# Reading an antibody interface on a histidine kinase

## The starting interface

The starting design is an antibody Fv that sits across helices and loops of its target, a histidine kinase, possibly a single domain of it.

Target sequence: MKISDVLRSKGGGVVTIKPDETVSGLLSLLAEHRIGACVVSIDGSTVDGIVSERDVVRHLHTSGTGILEAPVSQIMTSDVTTGSADDDIAALAGTMTEQRVRHVPIVDGEGRLTAIVSIGDVVKHRLSELQSEADQLRDYITH

Starting design: VH: QVQLVQSGAEVKKPGASVKVSCKAFGYTFTTYAIHWVRQAPGQGLEWVGWIIPLFGITNYAQKFQGRVTMTRDTSISTAYMELSRLRSDDTAVYYCARRISGSPALAIWGQGTMVTVSS VL: DIQMTQSPSSVSASVGDRVTIACRASESVKIYVNWYQQRPGKAPQLLIYAASSLASGVPSRFSGSGSGTDFTLTINSLQPEDFATYYCQQSWGFYPTFGGGTKLEIK

The predicted pose of the binder on its target:
């Protein structure tokens, strides 16, 4: 099972934010799009970092509200693990667990951002796959 | 068009308080923080603090902790800065300012409010 | 707090001259330095943000450069309207701070 299969069900487009945007601007964008993380990109195509609600909560706890008008680049993760549409979903789930990441940007052969996959997407797809296998086994046994 | 319009000049005695208003026009008031910056006569710019109008969250320069209070009224798109226990060295022009989209830089400035503290 | 040190504190120059103003941060602020122009009796106006990006409507004779701790504002071919005070400001830290200003005067 490949990431391209997950992306087909998900639809197009990926929300990005510029590294220079404020953290409060990030919170507005996350709320508007009802997402928990987004890719930080200078031009919408590069993967310059990733930033999440968890990053904001952590920095609010350690540093206080002063971060809200600081640039996103101050709290983002710059060393980003990326994936490919051709990757196996189970391998991506393993990477997410090992590296303790909840989101992985997907890039094409030229390194350009095409999508983002969440741990929720991975779990949803695996649950659907397991249900389909269970239904097929039930049908085989009963017919 | 986007603009910030401040209340008029104030003359106060030492020990009093002053409350300066900053009314926003031409944008959704809750989208951007309002910063307050002051400038004593013949001196440079000094950041006082900011307020995020959506949440009422504030951040004050350490120098002003305990003397400054920033508030807002979202129903009239207005931010306020109140400075208490005034001293003669609080005499300054007080500006409100707002950042641009995509940057923390302060692009939109009010006209300034002169606050004079004299006995 | 991150201290911003501007130099020179004042400079005299003629129309058509090239002027460079320096700003040094006490610790790295990456690229998050903004430059403001203030004419007498007026509010400051944003010229440059993120070290080198021109604000809307700012003439191309203004340019900014630098990263980390050392930043410059350059004005090529001074015009009469450029005689003003210039401030740098860092917006990286939680407490934005301004430089002391540089007054640009006509010779």
């Amino acid at each position: 099972m490949k990431i391209s299969d997950v992306l087909r069900s998900k639809g197009g487009g990926v929300v990005t934010i510029k590294p220079d945007e404020t953290v409060s601007g990030l919170l507005s964008l996350l709320a508007e799009h009802r997402i928990g993380a987004c890719v930080v990109s200078i031009d919408g195509s590069t993967v310059d970092g990733i930033v999440s609600e968890r990053d904001v909560v952590r920095h609010l706890h350690t540093s206080g509200t002063g971060i809200l008008e600081a640039p996103v680049s101050q709290i983002m993760t710059s060393d980003v693990t990326t994936g490919s549409a051709d990757d196996d979903i189970a391998a991506l789930a393993g990477t997410m667990t090992e590296q303790r990441v909840r989101h992985v940007p997907i890039v094409d052969g030229e390194g350009r951002l095409t999508a983002i996959v969440s741990i929720g997407d991975v779990v949803k797809h695996r649950l659907s796959e397991l249900q389909s296998e269970a239904d097929q086994l039930r049908d085989y046994i009963t017919h | 068009q986007v603009q910030l319009v401040q209340s008029g000049a104030e003359v106060k005695k030492p020990g009093a308080s002053v409350k300066v208003s900053c009314k926003a026009f031409g944008y959704t008031f809750t989208t951007y923080a309002i910063h307050w910056v002051r400038q004593a006569p013949g001196q440079g710019l000094e950041w006082v603090g900011w307020i995020i109008p959506l949440f009422g969250i504030t951040n004050y320069a350490q120098k002003f902790q305990g003397r400054v209070t920033m508030t807002r009224d979202t129903s009239i798109s207005t931010a306020y800065m109140e400075l208490s226990r005034l001293r003669s060295d609080d005499t300054a022009v007080y500006y409100c300012a707002r950042r641009i989209s995509g940057s923390p830089a302060l692009a939109i400035w009010g006209q300034g409010t002169m606050v004079t503290v004299s006995s | 707090d991150i201290q911003m040190t501007q130099s020179p504190s004042s400079v005299s120059a003629s129309v058509g001259d090239r002027v460079t103003i320096a700003c040094r941060a006490s610790e790295s602020v990456k690229i998050y330095v903004n430059w403001y122009q203030q004419r007498p009796g007026k509010a400051p106006q944003l010229l440059i943000y993120a070290a080198s990006s021109l604000a809307s409507g700012v003439p191309s004779r203004f340019s900014g450069s630098g990263s980390g701790t050392d930043f410059t504002l350059t004005i090529n071919s001074l015009q009469p309207e450029d005689f003003a005070t210039y401030y740098c400001q860092q917006s990286w830290g939680f407490y934005p701070t301004f430089g002391g200003g540089t007054k640009l005067e006509i010779k």

All structures and binding effects described here come from computation, not from experiment. The prefixes H: and L: mark the antibody's heavy and light chains, and unprefixed residues belong to the target. Numbering runs sequentially along each chain.

H:Ala33 and H:His35 meet Glu69, while H:Arg99 forms salt bridges with Glu21 and Glu69. CDR-H2 covers the helical surface around Thr65 and Leu68. On the light chain, L:Tyr32 reaches Asp20 and Ser73, L:Trp92 rests on Pro71, Ser73 and Gln74, and L:Phe94 lies around Gly66 and Ala70.

## CDR-H1 and Glu69

Step 1. What does tyrosine in place of H:Ala33 do?

Result: The edit is predicted to be severely damaging, so the starting design stays. Alanine's methyl group fits against Glu69, whereas the tyrosine variant cannot be placed reliably on the target. The site may lack room for a ring.

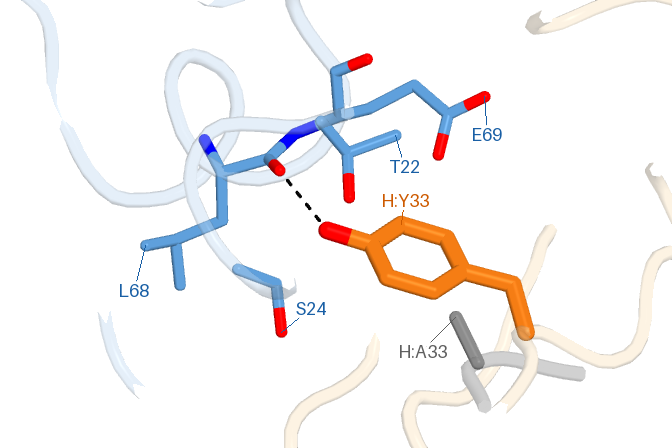
Tyrosine in place of H:Ala33, with the old side chain gray, the new one orange and target residues Thr22, Ser24, Leu68 and Glu69 blue. These views use one predicted model apiece and draw its polar contacts as dashes; the discussion ignores those that don't recur across predictions.

Step 2. What about phenylalanine in place of H:Ala33, with tryptophan in place of H:Ile57?

Result: This pair is also predicted to be severely damaging and is dropped. The original residues touch Glu69 and the Thr65–Leu68 patch, respectively, but the variant gives no dependable complex. Crowding at H:33 would fit both aromatic edits, although the tryptophan may contribute.

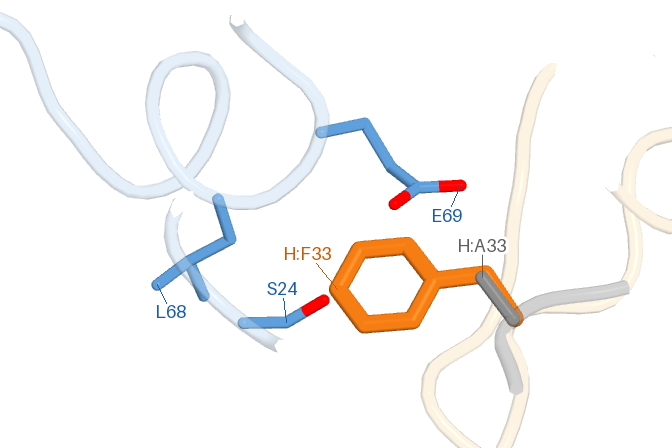
Phenylalanine in place of H:Ala33, near target Ser24, Leu68 and Glu69.

## The loops facing Asp20 and Glu69

Step 3. How does the design fare with tyrosine in place of L:Ile31 and arginine in place of L:Pro96?

Result: Together they are predicted to be advantageous, giving a new best design so far. In CDR-L1, isoleucine only grazes Asp20, while tyrosine lies against it and forms a hydrogen bond. In CDR-L3, proline has no lasting contact, while the long arginine hydrogen-bonds to the Glu69 backbone. Both add donors to an oxygen-rich surface, and either could account for the gain.

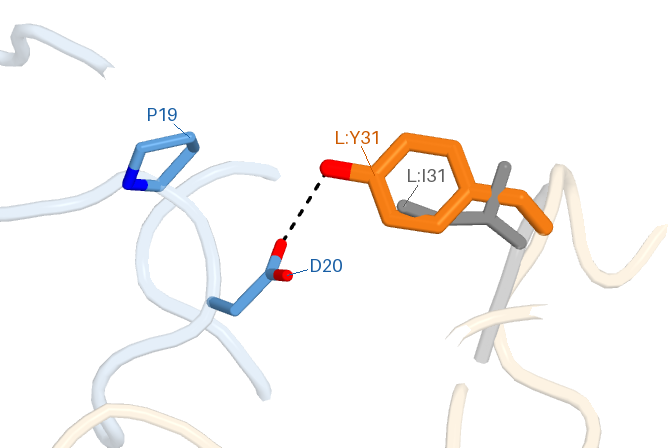
Tyrosine in place of L:Ile31, beside target Pro19 and Asp20.

Step 4. What follows from alanine in place of H:Pro104, in CDR-H3?

Result: Alanine is predicted to be advantageous and is carried forward. Proline makes only glancing contact with Asp20, whereas the alanine backbone hydrogen-bonds to its backbone and side chain. H:Ser103 also bonds to Asp20, as L:Tyr31 releases it and L:Tyr32 loses its bond to Pro19. Proline lacks a backbone NH, so restoring that donor probably helps the loop engage.

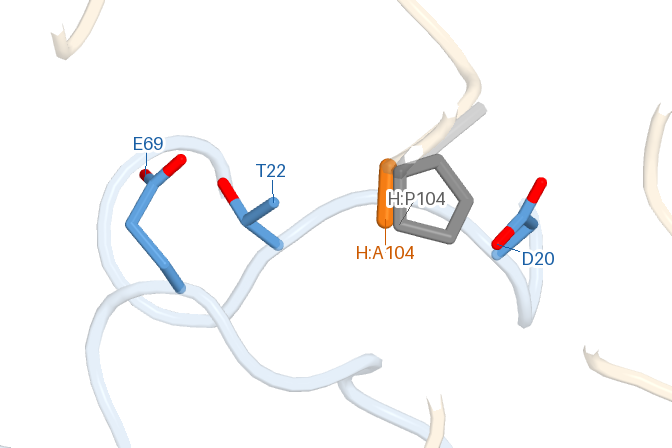
Alanine in place of H:Pro104, with target Asp20, Thr22 and Glu69.

## CDR-L3 and its heavy-chain neighbours

Step 5. What happens with tyrosine in place of L:Trp92 and glutamine in place of L:Phe94?

Result: The combination is predicted to be damaging and is not kept. Tyrosine preserves tryptophan's contacts with Gln74 but loses Ser73. Phenylalanine covers Ser63, Gly66, Ile67 and Ala70, while glutamine reaches only Gly66. Reduced packing is a plausible cause, though neither edit is tested alone.

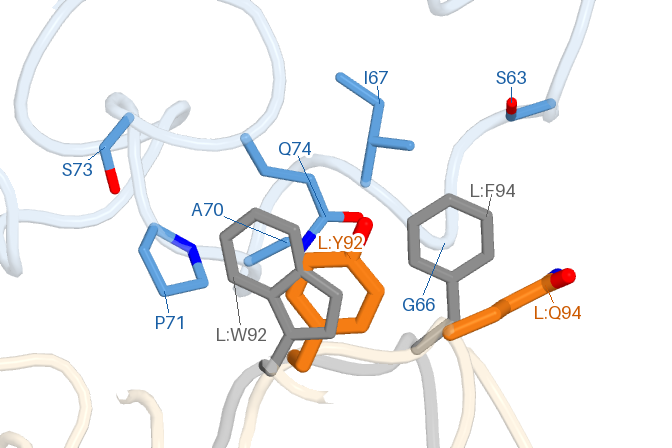
Tyrosine in place of L:Trp92 and glutamine in place of L:Phe94, with target residues including Gly66, Ala70, Ser73 and Gln74.

Step 6. What is the effect of threonine in place of H:Ala33 and asparagine in place of L:Phe94?

Result: They are predicted to be severely damaging, leaving the best design so far unchanged. Threonine keeps alanine's packing against Glu69 and adds a hydrogen bond, while asparagine shrinks the phenylalanine patch to Gly66. H:Arg99 gains a salt bridge to Glu69, but H:Ser103 and H:Ala104 give up Asp20 to the CDR-L1 tyrosines. The new polar contacts apparently do not repay these losses.

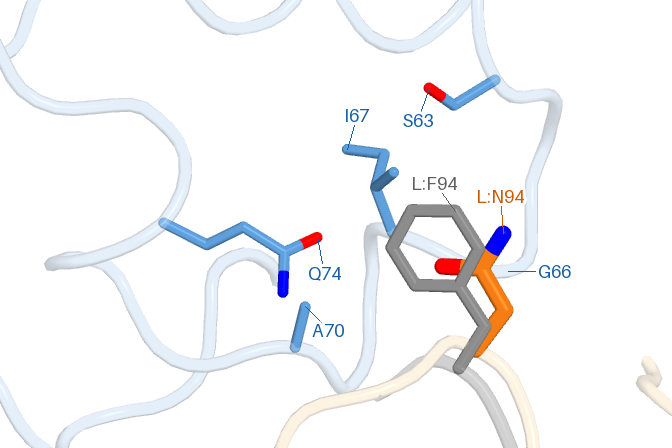
Asparagine in place of L:Phe94, among target Ser63, Gly66, Ile67, Ala70 and Gln74.

Step 7. And aspartate in place of H:Arg99, again with asparagine in place of L:Phe94?

Result: Predicted to be severely damaging, these edits are discarded. Arginine pairs with Glu21 and hydrogen-bonds to Thr22, and phenylalanine covers the Gly66 patch. Without them, no trustworthy binding arrangement emerges. Aspartate probably repels the nearby glutamates, though its effect is not isolated.

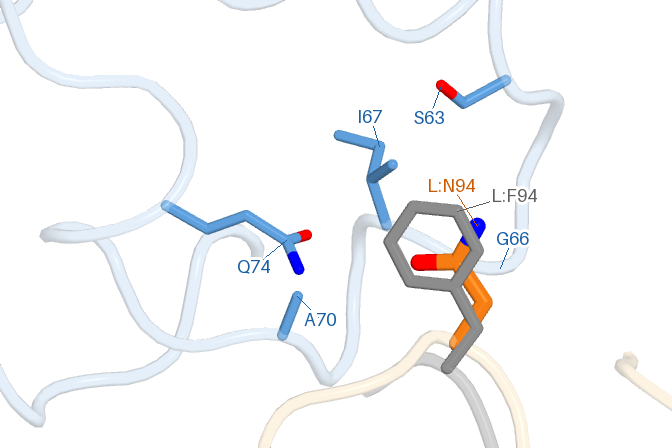
Asparagine in place of L:Phe94, with target residues including Gly66, Ile67 and Ala70.

Step 8. What comes of leucine in place of L:Ser91 and glutamine in place of L:Phe94?

Result: This pair is predicted to be advantageous, and both edits join the best design so far. Serine only brushes Asp20 and Pro71, whereas leucine rests on Pro71 and bonds through its backbone to Gln74. Glutamine gives up phenylalanine's patch and holds no steady contact.

Nearby, H:Ala104 gains Pro71, L:Tyr31 bonds to Ser73, and L:Tyr32 shifts its packing from Asp20 and Ser73 to Gln74. Nonpolar enclosure of the proline ring may outweigh the lost patch, but the gain belongs to the pair.

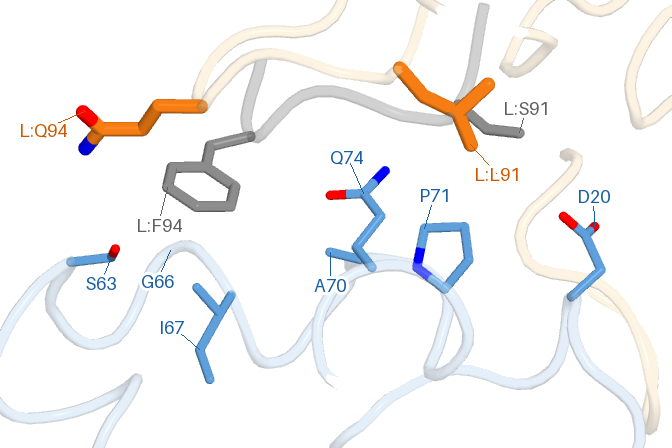
Leucine in place of L:Ser91 and glutamine in place of L:Phe94, with target residues including Asp20, Gly66, Pro71 and Gln74.

Step 9. How do glutamate in place of H:Ile52 and asparagine in place of L:Leu91 fare?

Result: They are predicted to be severely damaging, and neither is retained. Glutamate loses isoleucine's contact with Leu68. Asparagine merely skims Asp20 and Pro71, without leucine's packing or backbone bond to Gln74, and H:Ala104 also leaves Pro71. Both edits put polar groups opposite nonpolar ones, a likely source of the loss.

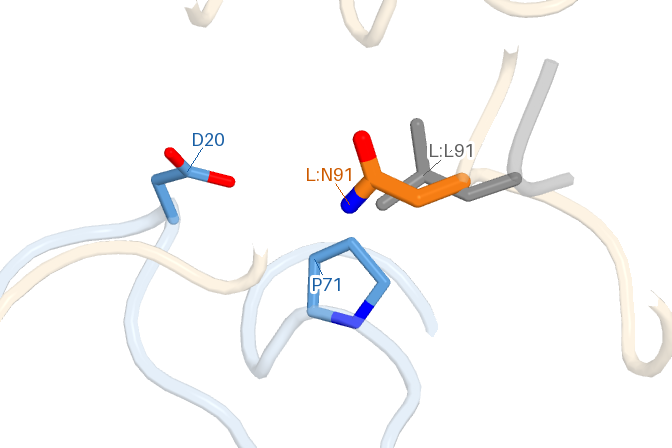
Asparagine in place of L:Leu91, near target Asp20 and Pro71.

Step 10. What if asparagine in place of L:Leu91 comes with proline in place of L:Arg96?

Result: This too is predicted to be severely damaging and is set aside. Leucine's packing against Pro71 dwindles to a faint touch, and arginine's bond to the Glu69 backbone disappears. H:Ser103 and H:Ala104 lose Asp20, which L:Tyr31 picks up. CDR-L3 may therefore help position CDR-H3.

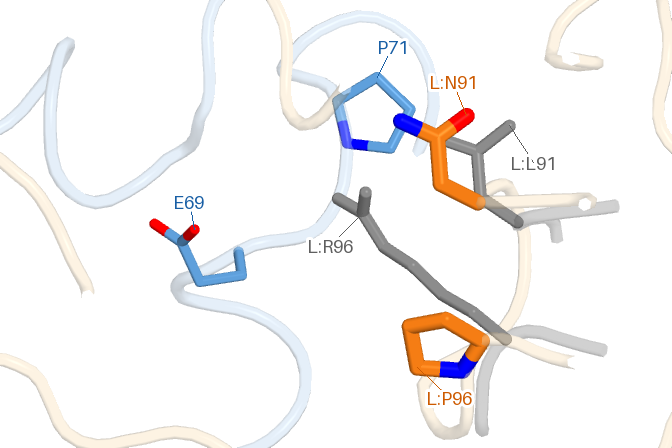
Asparagine in place of L:Leu91 and proline in place of L:Arg96, with target Glu69 and Pro71.

## Around Asp20, Glu21 and Ser73

Step 11. What do tryptophan in place of H:Gly102 and lysine in place of L:Tyr32 do?

Result: The edits are predicted to be severely damaging and are dropped. Glycine's backbone bonds to Glu21, while tyrosine lies against Pro71 and Gln74 and bonds to Ser73. The variant's position is too uncertain to assign contacts. Bulk could distort the heavy-chain loop, and flexible lysine may be a poor substitute for a flat ring.

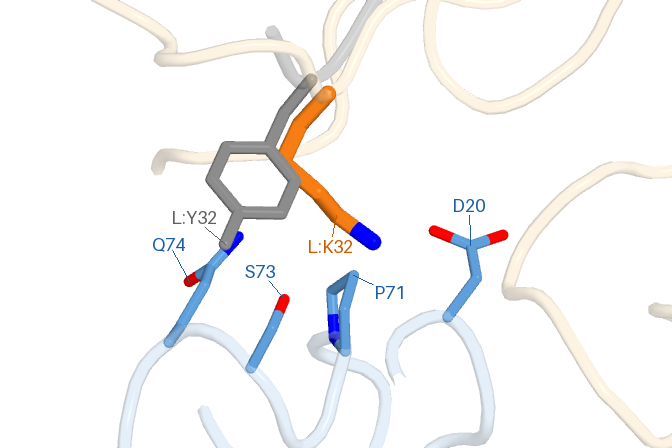
Lysine in place of L:Tyr32, with the variant overlaid on the earlier design's pose beside target Asp20, Pro71, Ser73 and Gln74.

Step 12. What about glycine in place of H:Ser101 and aspartate in place of L:Ala50, in CDR-L2?

Result: The best design so far stays, as the pair is predicted to be severely damaging. The old residues scarcely reach Glu21 and Asp20, respectively, and the variant has no reliable placement, so contacts explain little. A looser loop or repulsion from Asp20 is possible.

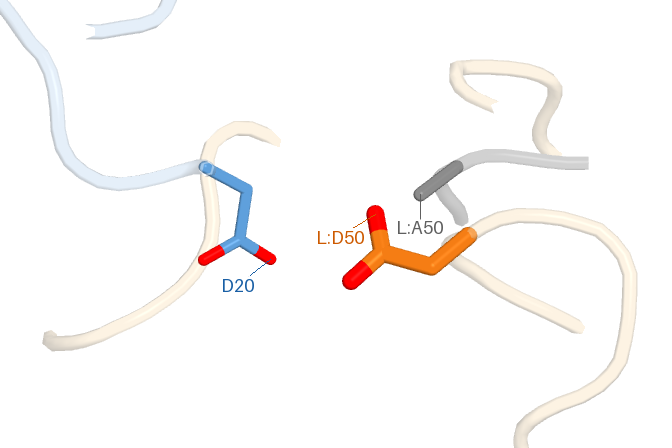
Aspartate in place of L:Ala50, beside target Asp20.

## Between the Glu69 helix and CDR-H3

Step 13. What happens with tryptophan in place of H:Ile52 and lysine in place of L:Arg96?

Result: Together they are predicted to be severely damaging and are not kept. Tryptophan extends isoleucine's Leu68 contact to Ser24 and Leu27. Lysine retains the Glu69 backbone bond and adds packing. However, H:Ser103 loses Asp20, and H:Ala104 loses Pro71 and part of its bonding to Asp20. Those losses may matter more than the local gains.

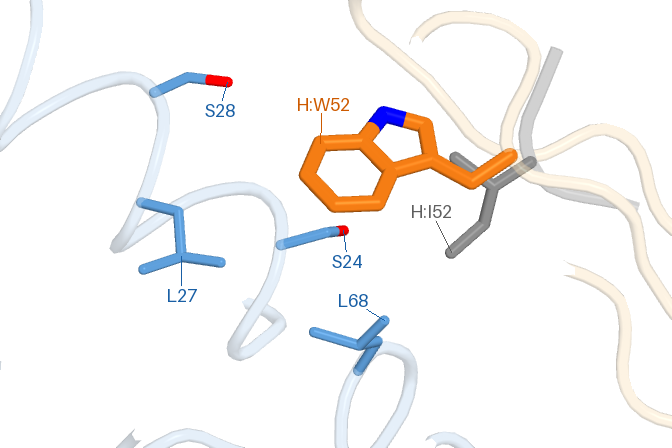
Tryptophan in place of H:Ile52, with target Ser24, Leu27, Ser28 and Leu68.

Step 14. How does the design respond to leucine in place of both H:Ala105 and L:Tyr31?

Result: These edits are predicted to be severely damaging and are discarded. Alanine lightly touches Asp20, and tyrosine hydrogen-bonds to Ser73, which a leucine side chain cannot do. With no dependable model of the new complex, that missing bond and crowding in CDR-H3 remain conjectures.

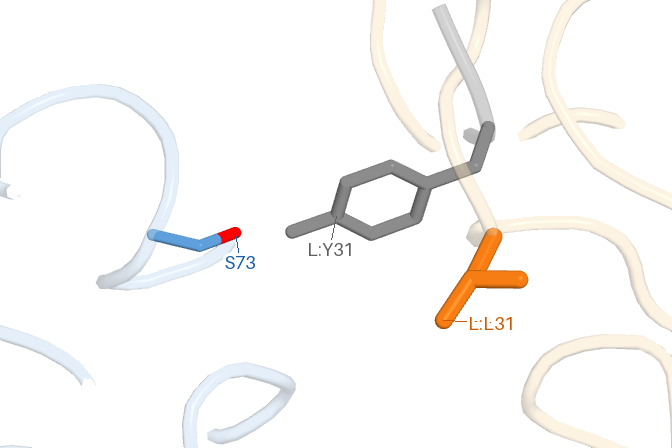
Leucine in place of L:Tyr31, near target Ser73.

Step 15. What does lysine in place of L:Arg96 do alone?

Result: Even alone it is predicted to be severely damaging, so arginine stays. Lysine keeps the charge and the Glu69 backbone bond, and adds packing there. Yet H:Ser103 and H:Ala104 lose Asp20, while L:Tyr31 takes it up and H:Arg99 pairs with Glu69. The local contacts do not explain the loss. Arginine's broad, flat guanidinium group may support the arrangement of CDR-H3.

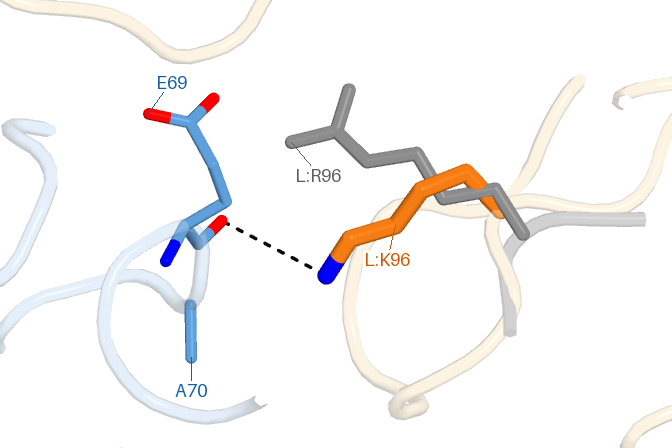
Lysine in place of L:Arg96, beside target Glu69 and Ala70.

Step 16. What follows from asparagine in place of H:His35 and tryptophan in place of H:Ser103?

Result: The pair is predicted to be severely damaging and is dropped. Histidine hydrogen-bonds to Glu69 and serine to Asp20, whereas the variant settles into no convincing position. Asparagine may be too short or tryptophan too bulky, and the effects cannot be separated.

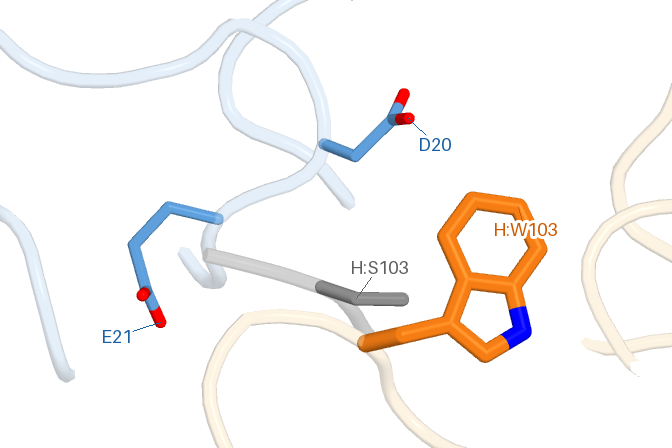
Tryptophan in place of H:Ser103, with target Asp20 and Glu21.

## The interface as a whole

The overall best design comes from step 8. It carries H:Ala104, L:Tyr31, L:Leu91, L:Gln94 and L:Arg96, edits that together are predicted to be strongly advantageous over the start, with a confidently modelled interface.

Final design: VH: QVQLVQSGAEVKKPGASVKVSCKAFGYTFTTYAIHWVRQAPGQGLEWVGWIIPLFGITNYAQKFQGRVTMTRDTSISTAYMELSRLRSDDTAVYYCARRISGSAALAIWGQGTMVTVSS VL: DIQMTQSPSSVSASVGDRVTIACRASESVKYYVNWYQQRPGKAPQLLIYAASSLASGVPSRFSGSGSGTDFTLTINSLQPEDFATYYCQQLWGQYRTFGGGTKLEIK

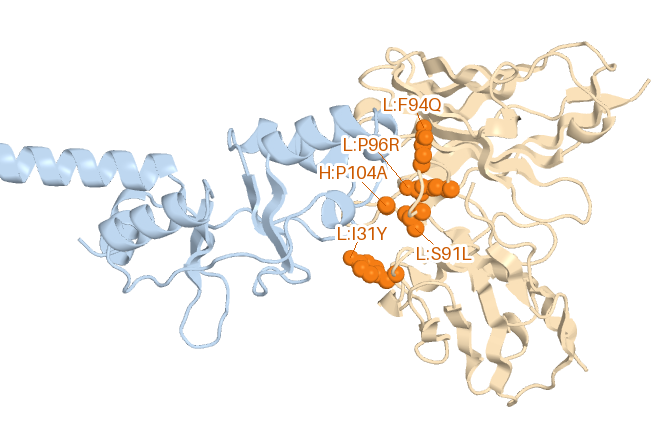
The whole final complex, with the target pale blue, the binder pale orange and side chains that differ from the start as orange spheres.

Along the target's acidic Asp20–Thr22 loop, the predictions favor positive H:Arg99 and small residues at H:102 to H:104 that hydrogen-bond at close range, with alanine preferred to proline at H:104. Around Glu69, they favor compact H:Ala33, hydrogen-bonding H:His35 and arginine over lysine at L:96. The favored design also sets nonpolar H:Ile52 against Leu68 and L:Leu91 against Pro71, with aromatic H:Trp50 over Gly66 and Glu69, and L:Tyr31, L:Tyr32 and L:Trp92 around Ser73 and Gln74. A ring at L:94 appears dispensable when L:Leu91 is present.

The predictions argue against rings at H:33 and, less certainly because the edits are paired, against bulk in CDR-H3, acids near Asp20 or Glu21, and polar side chains facing Leu68 or Pro71. They consistently disfavor designs that gain contacts elsewhere while loosening the hold of CDR-H3 on Asp20.